Antibody variants against a general stress protein from Bacillales

Target sequence: MVQGVKETQLQEKIVKALSGNPVCSFATIEGNKPKVRYMALFNDNLTIYLATNKKTHKVEELQKNPHVHILTGFDGKPSSVILQVEGTAKISQNESLKEKLWQDDFKQYFEGKQDPNYVIIEVTPSQIEYMNGEGQPEVWQG

Starting antibody Fv, numbered sequentially along each chain: VH: QVQLVQSGAEVKKPGASVKVSCKAFGYTFTDPAIHWVRQAPGQGLEWVGWIRPSDGKTNYAQKFQGRVTMTRDTSISTAYMELSRLRSDDTAVYYCARPELFIGGFGIWGQGTMVTVSS VL: DIQMTQSPSSVSASVGDRVTIACRASESIGAKLNWYQQRPGKAPQLLIYAAKVLASGVPSRFSGSGSGTDFTLTINSLQPEDFATYYCQQSYKYPYTFGGGTKLEIK

This is the structural model for those sequences.
């Protein structure tokens, strides 16, 4: 009972932090080398979604190695809530998800919501580290 | 390094056309779109439209529809903006700019091209 | 079209001062708000995107906040290089639109 309440409270803090951070650093493994880029972040509870083009090198490499890391929350202040997300990614062409995440400014990248090159990276966290500058990190396990 | 380099200043008479170039360096010229933004002397910034280099698709602000034509030549990584039937209030610095993918915001700008329209 | 209203239109300040610039959208734009700095004779430079995220190389004395319709750029402890014109811009829907600018001048 007490353990379940603490996990629920931590999960709520993580979801609030994800929802408050529209951008992240997204790390992939490409060959034996790490690569990082900024990506627009979308979440549904603890699941993270990133829109991208199917033809990019990161999509090709994720099909070979799905292990990813996400850093978000730092804004240059000591009180920043910072998340470190360890997880696995898969590439989705689900039409309902593509429609849900579609934004008008995506027209500069894609023909429309149904463009086969418009794909969603779906990240399933295995571990999330929550830091707010007030002591030891809190860790959520998937 | 990623760079956008524009053609030099132009002086035109009313009724003429101008074509400004924007050459891209340091990345594959396919995505994102190249946007065009202008600034009249002492004034703010105004979005003109974009061209997607991969297929040449365009999106123009309604104010410029019918007078602006954007094109590109992928073999030399260059975007173009042509504005026709010039008026004195088209006098402005014309910038090309590129957003970062999916994040928004124009992180890369050309140096600007002054277009002066006078009798 | 989404109108972006920026205030003040100009401000006079001294090195070391704190300055706040406001930007209001005529309808909700979520967090799709960008800030640019423009020095005289130069192209604009991206300062902040997604309302609050500092662009690469931007000093931490700059910060952005807000969502929906009301946004703020804050500069703490002004430096000589900060005297420039600042623009907000929405990237929520086409046509993209800019605020009218705020000219920050040395007092």
């Amino acid at each position: 009972m007490v353990q379940g309440v603490k996990e629920t409270q931590l999960q709520e803090k993580i979801v609030k932090a994800l929802s408050g951070n529209p951008v992240c650093s997204f790390a992939t493994i490409e060959g034996n080398k790490p690569k990082v880029r900024y990506m627009a972040l979308f979440n549904d509870n603890l699941t993270i979604y990133l829109a991208t083009n199917k033809k990019t090198h990161k999509v090709e490499e994720l099909q070979k190695n799905p292990h990813v890391h996400i850093l978000t929350g730092f804004d240059g202040k000591p009180s920043s809530v910072i998340l470190q997300v360890e997880g696995t990614a898969k590439i989705s062409q689900n039409e309902s998800l593509k429609e849900k995440l579609w934004q008008d400014d995506f027209k500069q990248y894609f023909e429309g919501k149904q463009d086969p090159n418009y794909v969603i990276i779906e990240v399933t966290p295995s571990q999330i580290e929550y830091m707010n500058g007030e002591g030891q990190p809190e860790v959520w396990q998937g | 390094q990623v760079q956008l380099v524009q053609s030099g200043a132009e002086v035109k008479k009313p009724g003429a056309s101008v074509k400004v170039s924007c050459k891209a360096f340091g990345y594959t010229f396919t995505d994102p779109a190249i946007h065009w933004v202008r600034q009249a002397p002492g004034q703010g910034l105004e979005w003109v439209g974009w061209i997607r280099p991969s297929d040449g698709k365009t999106n123009y602000a309604q104010k410029f529809q019918g007078r602006v034509t954007m094109t590109r030549d992928t073999s030399i990584s260059t975007a173009y903006m042509e504005l026709s039937r010039l008026r004195s209030d088209d006098t402005a610095v014309y910038y090309c700019a590129r957003p970062e993918l999916f994040i928004g915001g124009f992180g890369i700008w050309g140096q600007g091209t002054m277009v002066t329209v006078s009798s | 079209d989404i109108q972006m209203t920026q205030s003040p239109s100009s401000v006079s300040a001294s090195v070391g001062d704190r300055v706040t610039i406001a930007c209001r959208a005529s309808e909700s734009i979520g967090a799709k708000l960008n800030w640019y700095q423009q020095r005289p004779g130069k192209a604009p430079q991206l300062l902040i995107y997604a309302a609050k995220v500092l662009a690469s190389g931007v000093p931490s004395r700059f910060s952005g906040s807000g969502s929906g319709t009301d946004f703020t750029l804050t500069i703490n402890s002004l430096q000589p290089e900060d005297f420039a014109t600042y623009y907000c811009q929405q990237s929520y829907k086409y046509p993209y639109t800019f605020g009218g600018g705020t000219k920050l001048e040395i007092k």

Every structure and outcome here was computed, and none has been confirmed by experiment.

1. The verdict on methionine in place of heavy-chain Ile103 was essentially unchanged predicted binding. Both side chains lay against target Val23, Tyr38 and Met39, suggesting that this CDR-H3 position accepts hydrophobic groups of different shapes. The starting design remained the running best.

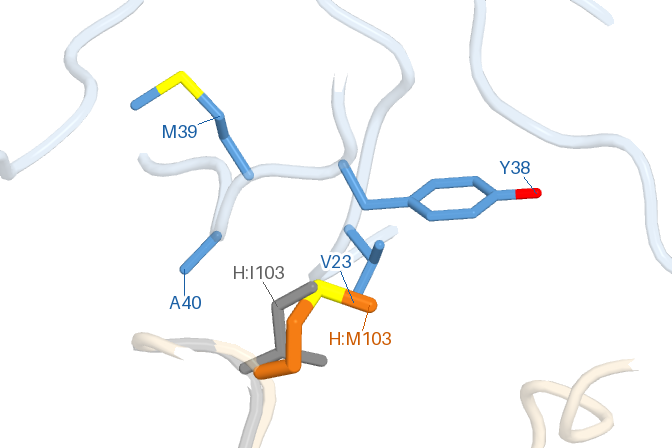
Methionine (orange) in place of heavy-chain Ile103 (gray), with target Val23, Tyr38, Met39 and Ala40 (blue). In every panel, a dashed line is a polar contact in that particular model; some don't hold up in repeat predictions, and the text doesn't count them.

2. With proline in place of heavy-chain Arg52, the complex was predicted to form far less readily, and the edit was dropped. The CDR-H2 arginine had hydrogen-bonded to the target backbone at Lys107 and Phe110, leaned on Tyr109 and formed a salt bridge with Glu111. Proline can supply neither those hydrogen bonds nor the charge and may distort the loop, although the variant could not be placed reliably on the target.

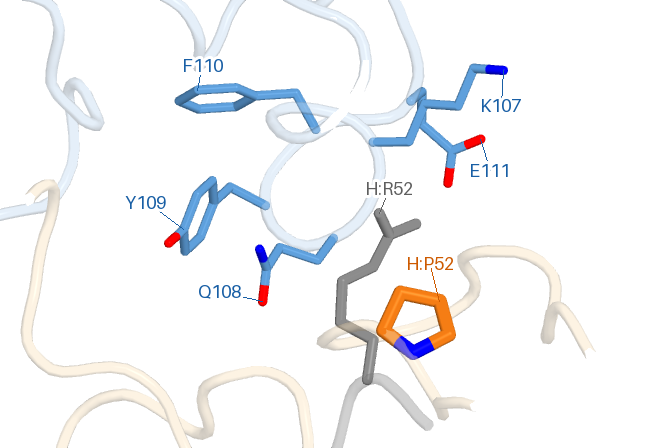
Proline in place of heavy-chain Arg52, overlaid on the earlier design's pose, with target Lys107 through Glu111.

3. Phenylalanine in place of light-chain Tyr94 improved predicted affinity and gave a new running best. This CDR-L3 residue lost a hydrogen bond to the backbone of target Asp105 but kept its own backbone bond to Asp104. Its packing shifted from target Asp104 and Asp105 to Asp105, Lys107 and Gln108, so shedding the hydroxyl may have let the ring settle better along the helix.

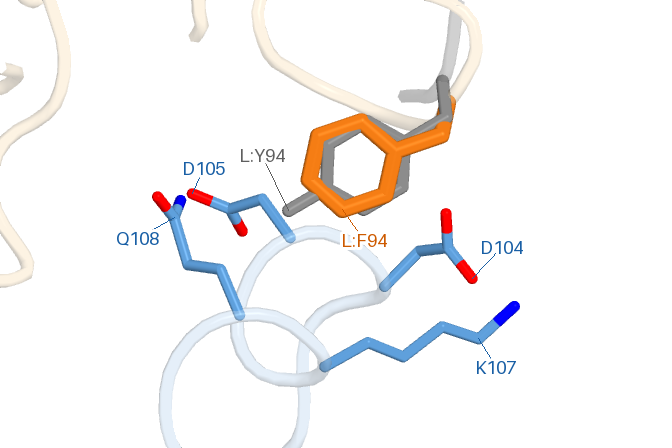
Phenylalanine in place of light-chain Tyr94, with target Asp104, Asp105, Lys107 and Gln108.

4. Arginine in place of light-chain Tyr96 moved predicted binding in neither direction and was not kept. In CDR-L3, packing against target Asp105 and a hydrogen bond to Gln108 gave way to a salt bridge with Asp105. Light-chain Lys32 lost its own bridge to that aspartate, so one ion pair apparently just replaced another.

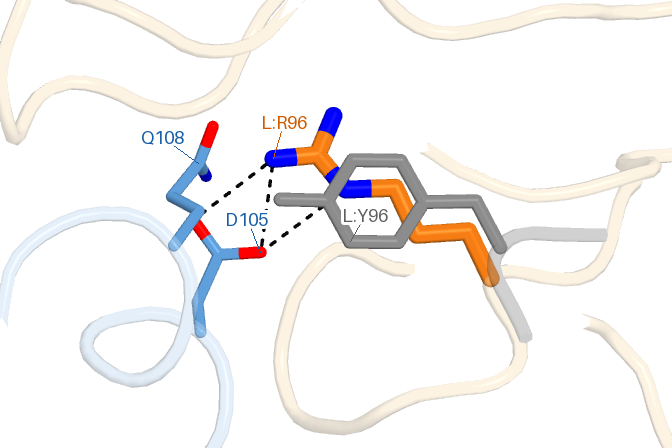
Arginine in place of light-chain Tyr96, with target Asp105 and Gln108.

5. For tyrosine in place of heavy-chain Ile103, the verdict was similar predicted binding, and isoleucine stayed. In the model of the running best, isoleucine rested only on target Val23. The larger ring also reached Tyr38, to no evident benefit.

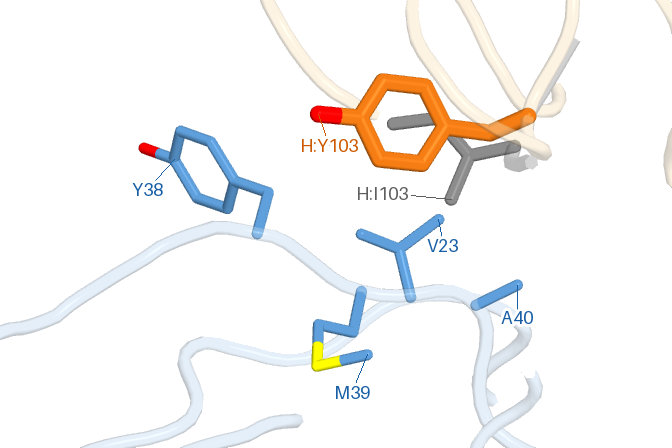
Tyrosine in place of heavy-chain Ile103, with target Val23, Tyr38, Met39 and Ala40.

6. With phenylalanine in place of light-chain Val53, the modelled complex formed about as readily. The CDR-L2 valine had grazed target Pro22 and Val23, whereas the ring met Asn21, Pro22, Phe74 and Asp75. Nearby losses may have cancelled the gain: light-chain Ala50 left target Pro22, and light-chain Lys52 lost its hydrogen bond to the backbone of target Gly20. Valine was retained.

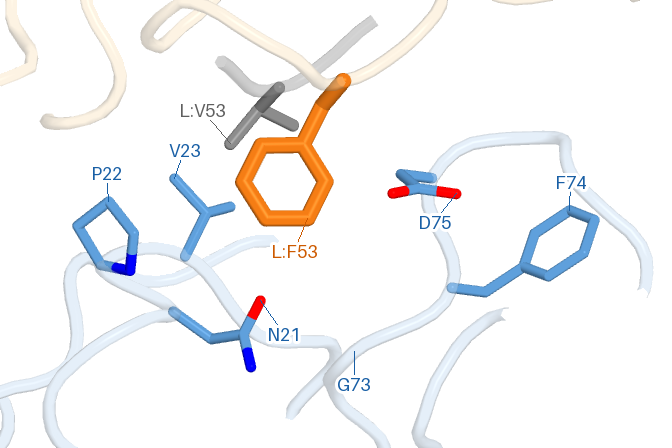
Phenylalanine in place of light-chain Val53, with target Asn21, Pro22, Val23, Phe74 and Asp75.

7. Threonine in place of heavy-chain Glu100 left predicted affinity much as it was and was not adopted. Either CDR-H3 residue only brushed target Tyr109, so the charge here seemed to matter little.

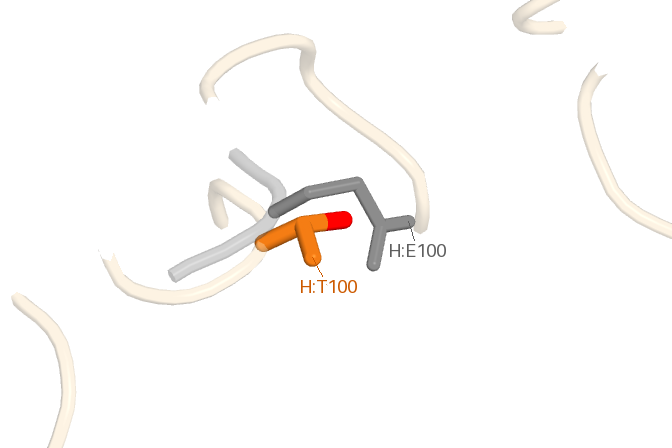
Threonine in place of heavy-chain Glu100, with no target residue near enough to draw.

8. Tryptophan in place of heavy-chain Arg52, glutamate in place of light-chain Lys32 and phenylalanine in place of light-chain Tyr96 sent predicted binding sharply downward. The variant had no dependable binding geometry and was discarded. Arginine had bonded to the target backbone and Glu111, the CDR-L1 lysine to target Gln103 and Asp105, and tyrosine to target Gln108. Removing those polar groups and putting an acid near Asp105 plausibly did the damage, but the edits' shares cannot be separated.

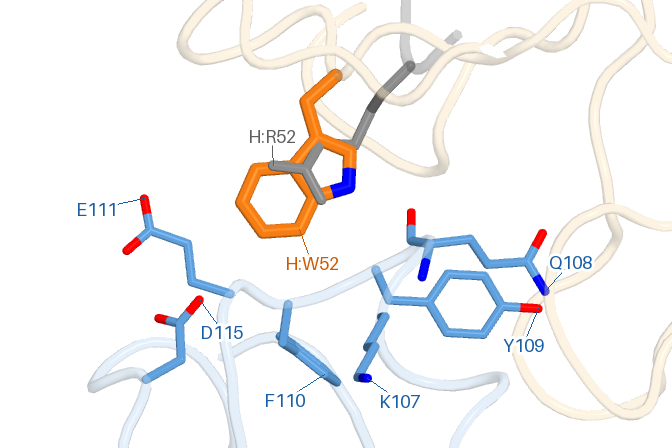
Tryptophan in place of heavy-chain Arg52, with target Lys107 through Glu111 and Asp115.

9. The verdict on three light-chain edits, aspartate in place of Ser91, phenylalanine in place of Tyr92 and methionine in place of Tyr96, was little change in predicted binding. The first two CDR-L3 positions stayed at the fringe of target Asp105. Methionine gave up tyrosine's packing there and its hydrogen bond to target Gln108, which suggests those contacts were dispensable in this combination. None was kept.

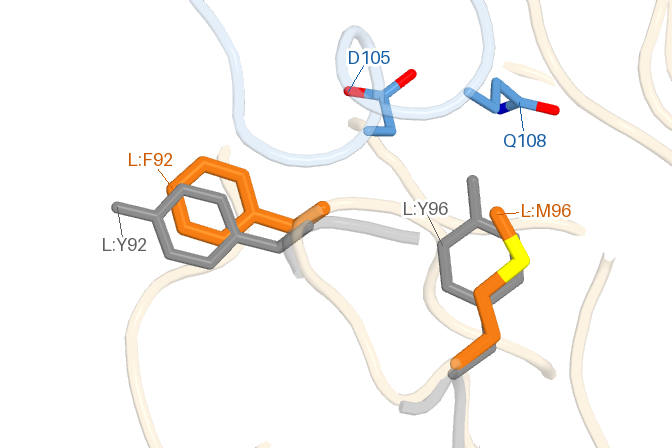
Methionine in place of light-chain Tyr96 and phenylalanine in place of light-chain Tyr92, with target Asp105 and Gln108.

10. With glycine in place of heavy-chain Leu101, the complex was expected to form about as readily, and leucine stayed. This CDR-H3 position exchanged packing against target Tyr109 for a backbone hydrogen bond to it. Heavy-chain Ala33 gained contact with target Gln108, while heavy-chain Phe102 lost its backbone bond to Tyr109 and heavy-chain Lys57 its salt bridge with target Glu111. The exchanges apparently balanced.

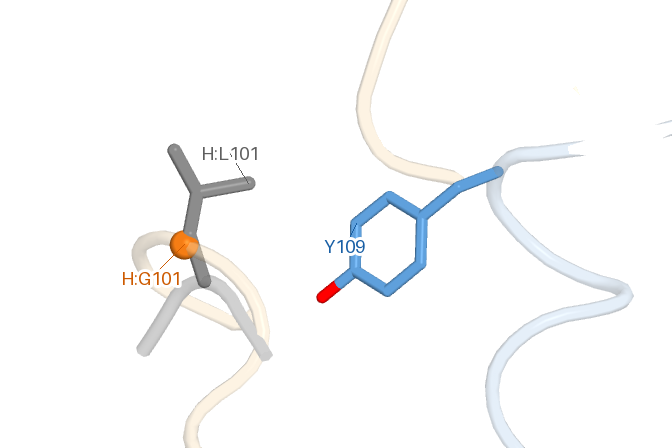
Glycine in place of heavy-chain Leu101, with target Tyr109.

11. Tyrosine in place of heavy-chain Trp50 left computed affinity about level and was set aside. The CDR-H2 tryptophan had covered target Lys107 and Gln108. Tyrosine still lay against Gln108 and hydrogen-bonded to the backbone of both, perhaps compensating for its smaller ring.

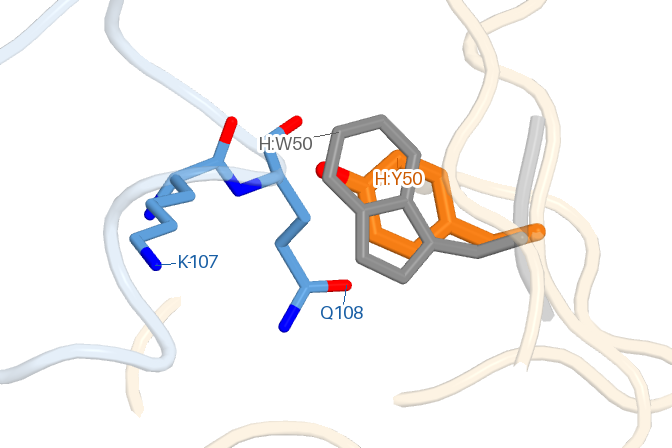
Tyrosine in place of heavy-chain Trp50, with target Lys107 and Gln108.

12. Glutamate in place of heavy-chain Pro99 shifted predicted binding neither up nor down, so proline remained in CDR-H3. Glancing contact with target Gln108 and Tyr109 became a hydrogen bond to Gln108, whose value may have been spent on stripping water from the carboxylate.

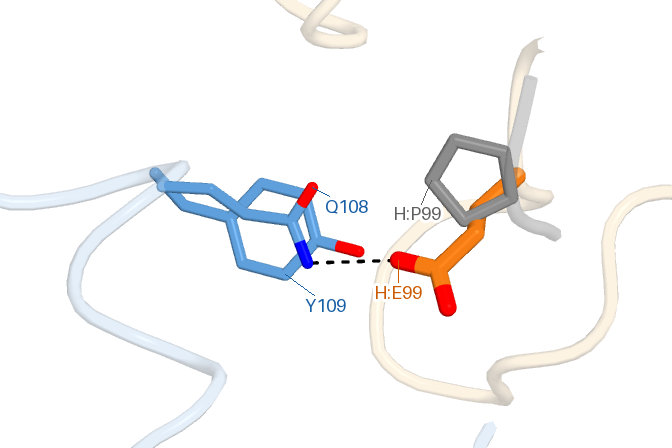
Glutamate in place of heavy-chain Pro99, with target Gln108 and Tyr109.

13. The verdict on phenylalanine in place of light-chain Ala31 was improved predicted binding, and the variant became the running best. The CDR-L1 alanine had made no consistent contact, whereas the ring reached target Gly20 and Pro22. Glycine's exposed backbone and proline's ring both suit an aromatic face, and this added packing probably explains the gain.

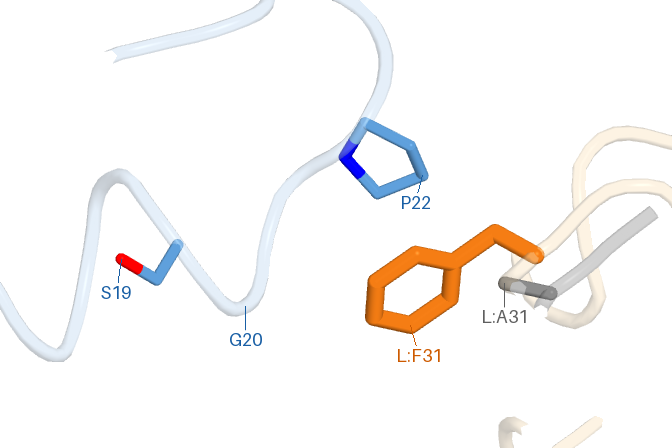
Phenylalanine in place of light-chain Ala31, with target Ser19, Gly20 and Pro22.

14. With three heavy-chain edits, glycine in place of Pro32, leucine in place of Ile103 and histidine in place of Gly107, the complex was predicted to form more readily. All three entered the running best. Position 32 in CDR-H1 still skimmed target Tyr109, leucine met target Val23, Tyr38 and Met39 as isoleucine had, and position 107 in CDR-H3 still had no lasting contact. Heavy-chain Arg52 gained packing against target Tyr109, while heavy-chain Glu100 lost a backbone hydrogen bond to it. These contacts do not clearly explain the improvement or single out an edit.

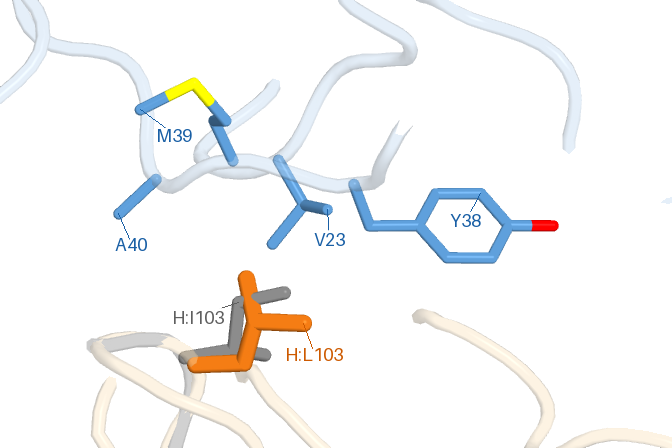
Leucine in place of heavy-chain Ile103, with target Val23, Tyr38, Met39 and Ala40.

15. Serine in place of heavy-chain Trp50, tryptophan in place of heavy-chain Glu100 and lysine in place of light-chain Phe94 greatly weakened predicted affinity and were rejected. Serine and lysine lost the hold that the two rings had on target Asp104, Asp105, Lys107 and Gln108, and the new tryptophan scarcely reached Tyr109. Heavy-chain Arg52 and light-chain Lys32 and Lys93 also lost contacts with target Tyr109, Gln103 and Asp104, respectively. Taking two aromatic groups off one helix is the likely cause, though no edit was tested alone.

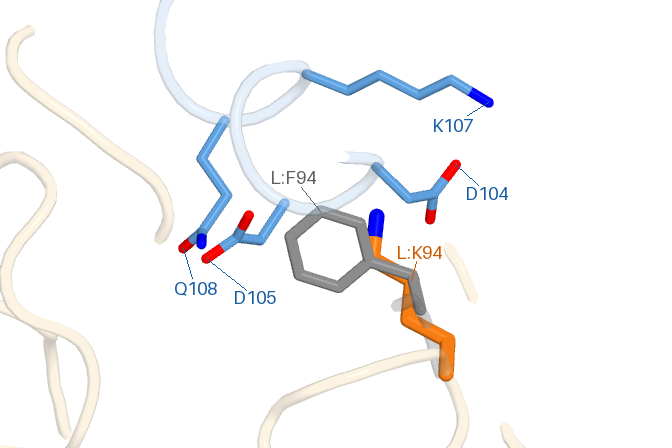
Lysine in place of light-chain Phe94, with target Asp104, Asp105, Lys107 and Gln108.

16. Serine in place of heavy-chain Asp31 gave predicted binding no clear push either way and was not kept. Both residues made only marginal contact with target Tyr109, consistent with a peripheral CDR-H1 position.

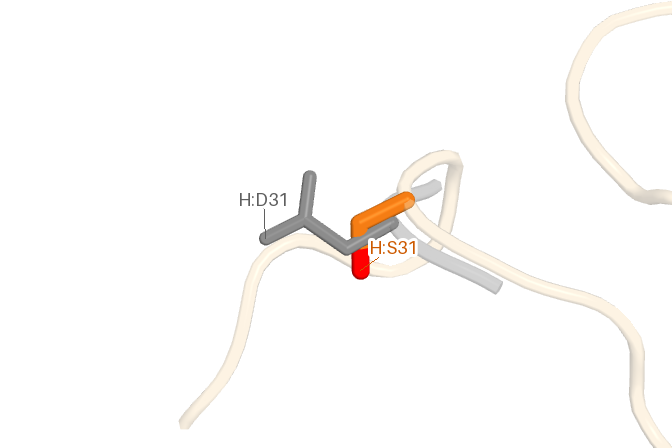
Serine in place of heavy-chain Asp31, with no target residue near enough to draw.

17. For tyrosine in place of heavy-chain Phe102, the verdict was roughly unchanged predicted binding, and phenylalanine stayed. The CDR-H3 ring lost contact with target Phe106 but still sat against Thr52, Tyr109 and Phe110, and the backbone bond to Tyr109 survived. The site seemed to tolerate a hydroxyl without rewarding it.

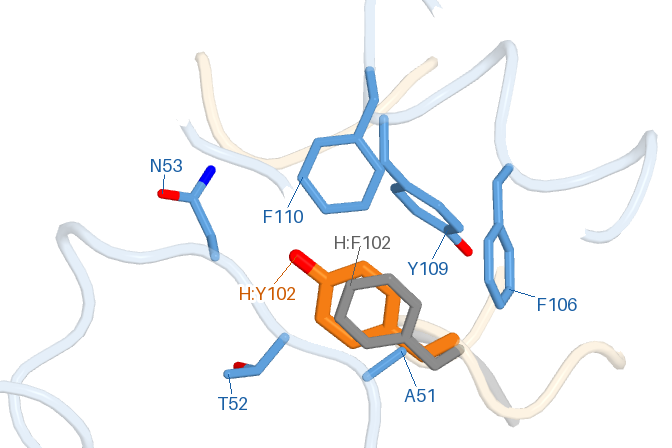
Tyrosine in place of heavy-chain Phe102, with target Thr52, Phe106, Tyr109 and Phe110.

The best design overall was variant 14, predicted to bind far better than the start. It carried light-chain Phe31 and Phe94 with heavy-chain Gly32, Leu103 and His107.

Final sequence: VH: QVQLVQSGAEVKKPGASVKVSCKAFGYTFTDGAIHWVRQAPGQGLEWVGWIRPSDGKTNYAQKFQGRVTMTRDTSISTAYMELSRLRSDDTAVYYCARPELFLGGFHIWGQGTMVTVSS VL: DIQMTQSPSSVSASVGDRVTIACRASESIGFKLNWYQQRPGKAPQLLIYAAKVLASGVPSRFSGSGSGTDFTLTINSLQPEDFATYYCQQSYKFPYTFGGGTKLEIK

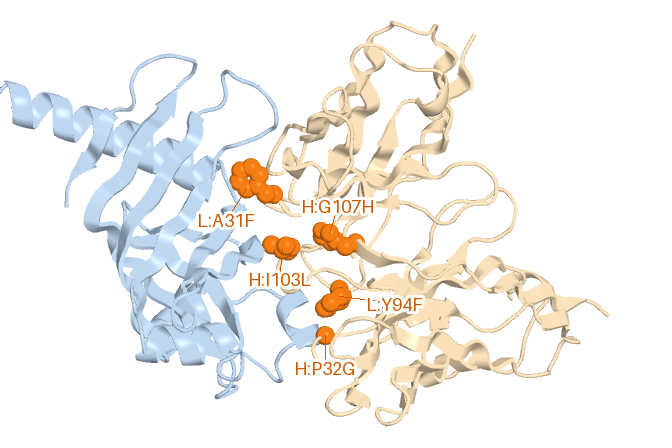
The final complex, with the target pale blue, the binder pale orange and side chains that differ from the start as orange spheres.

The predictions favor a binder that grips the target helix from Asp104 to Tyr109 with aromatic rings, flanked by basic hydrogen-bond donors. That means phenylalanine at light-chain 94 and tryptophan or tyrosine at heavy-chain 50, with heavy-chain Arg52 reaching the target backbone and light-chain Lys32 reaching target Gln103 and Asp105. They also favor phenylalanine or tyrosine at heavy-chain 102 beside target Tyr109 and Phe110, a sizeable hydrophobic residue at heavy-chain 103 over target Val23, Tyr38 and Met39, and phenylalanine at light-chain 31 against target Gly20 and Pro22.

They argue against proline at heavy-chain 52, and against combinations that remove both basic anchors or the rings at heavy-chain 50 and light-chain 94 together. New contacts that displaced a neighbour's, as with light-chain Arg96 or Phe53, brought no predicted advantage.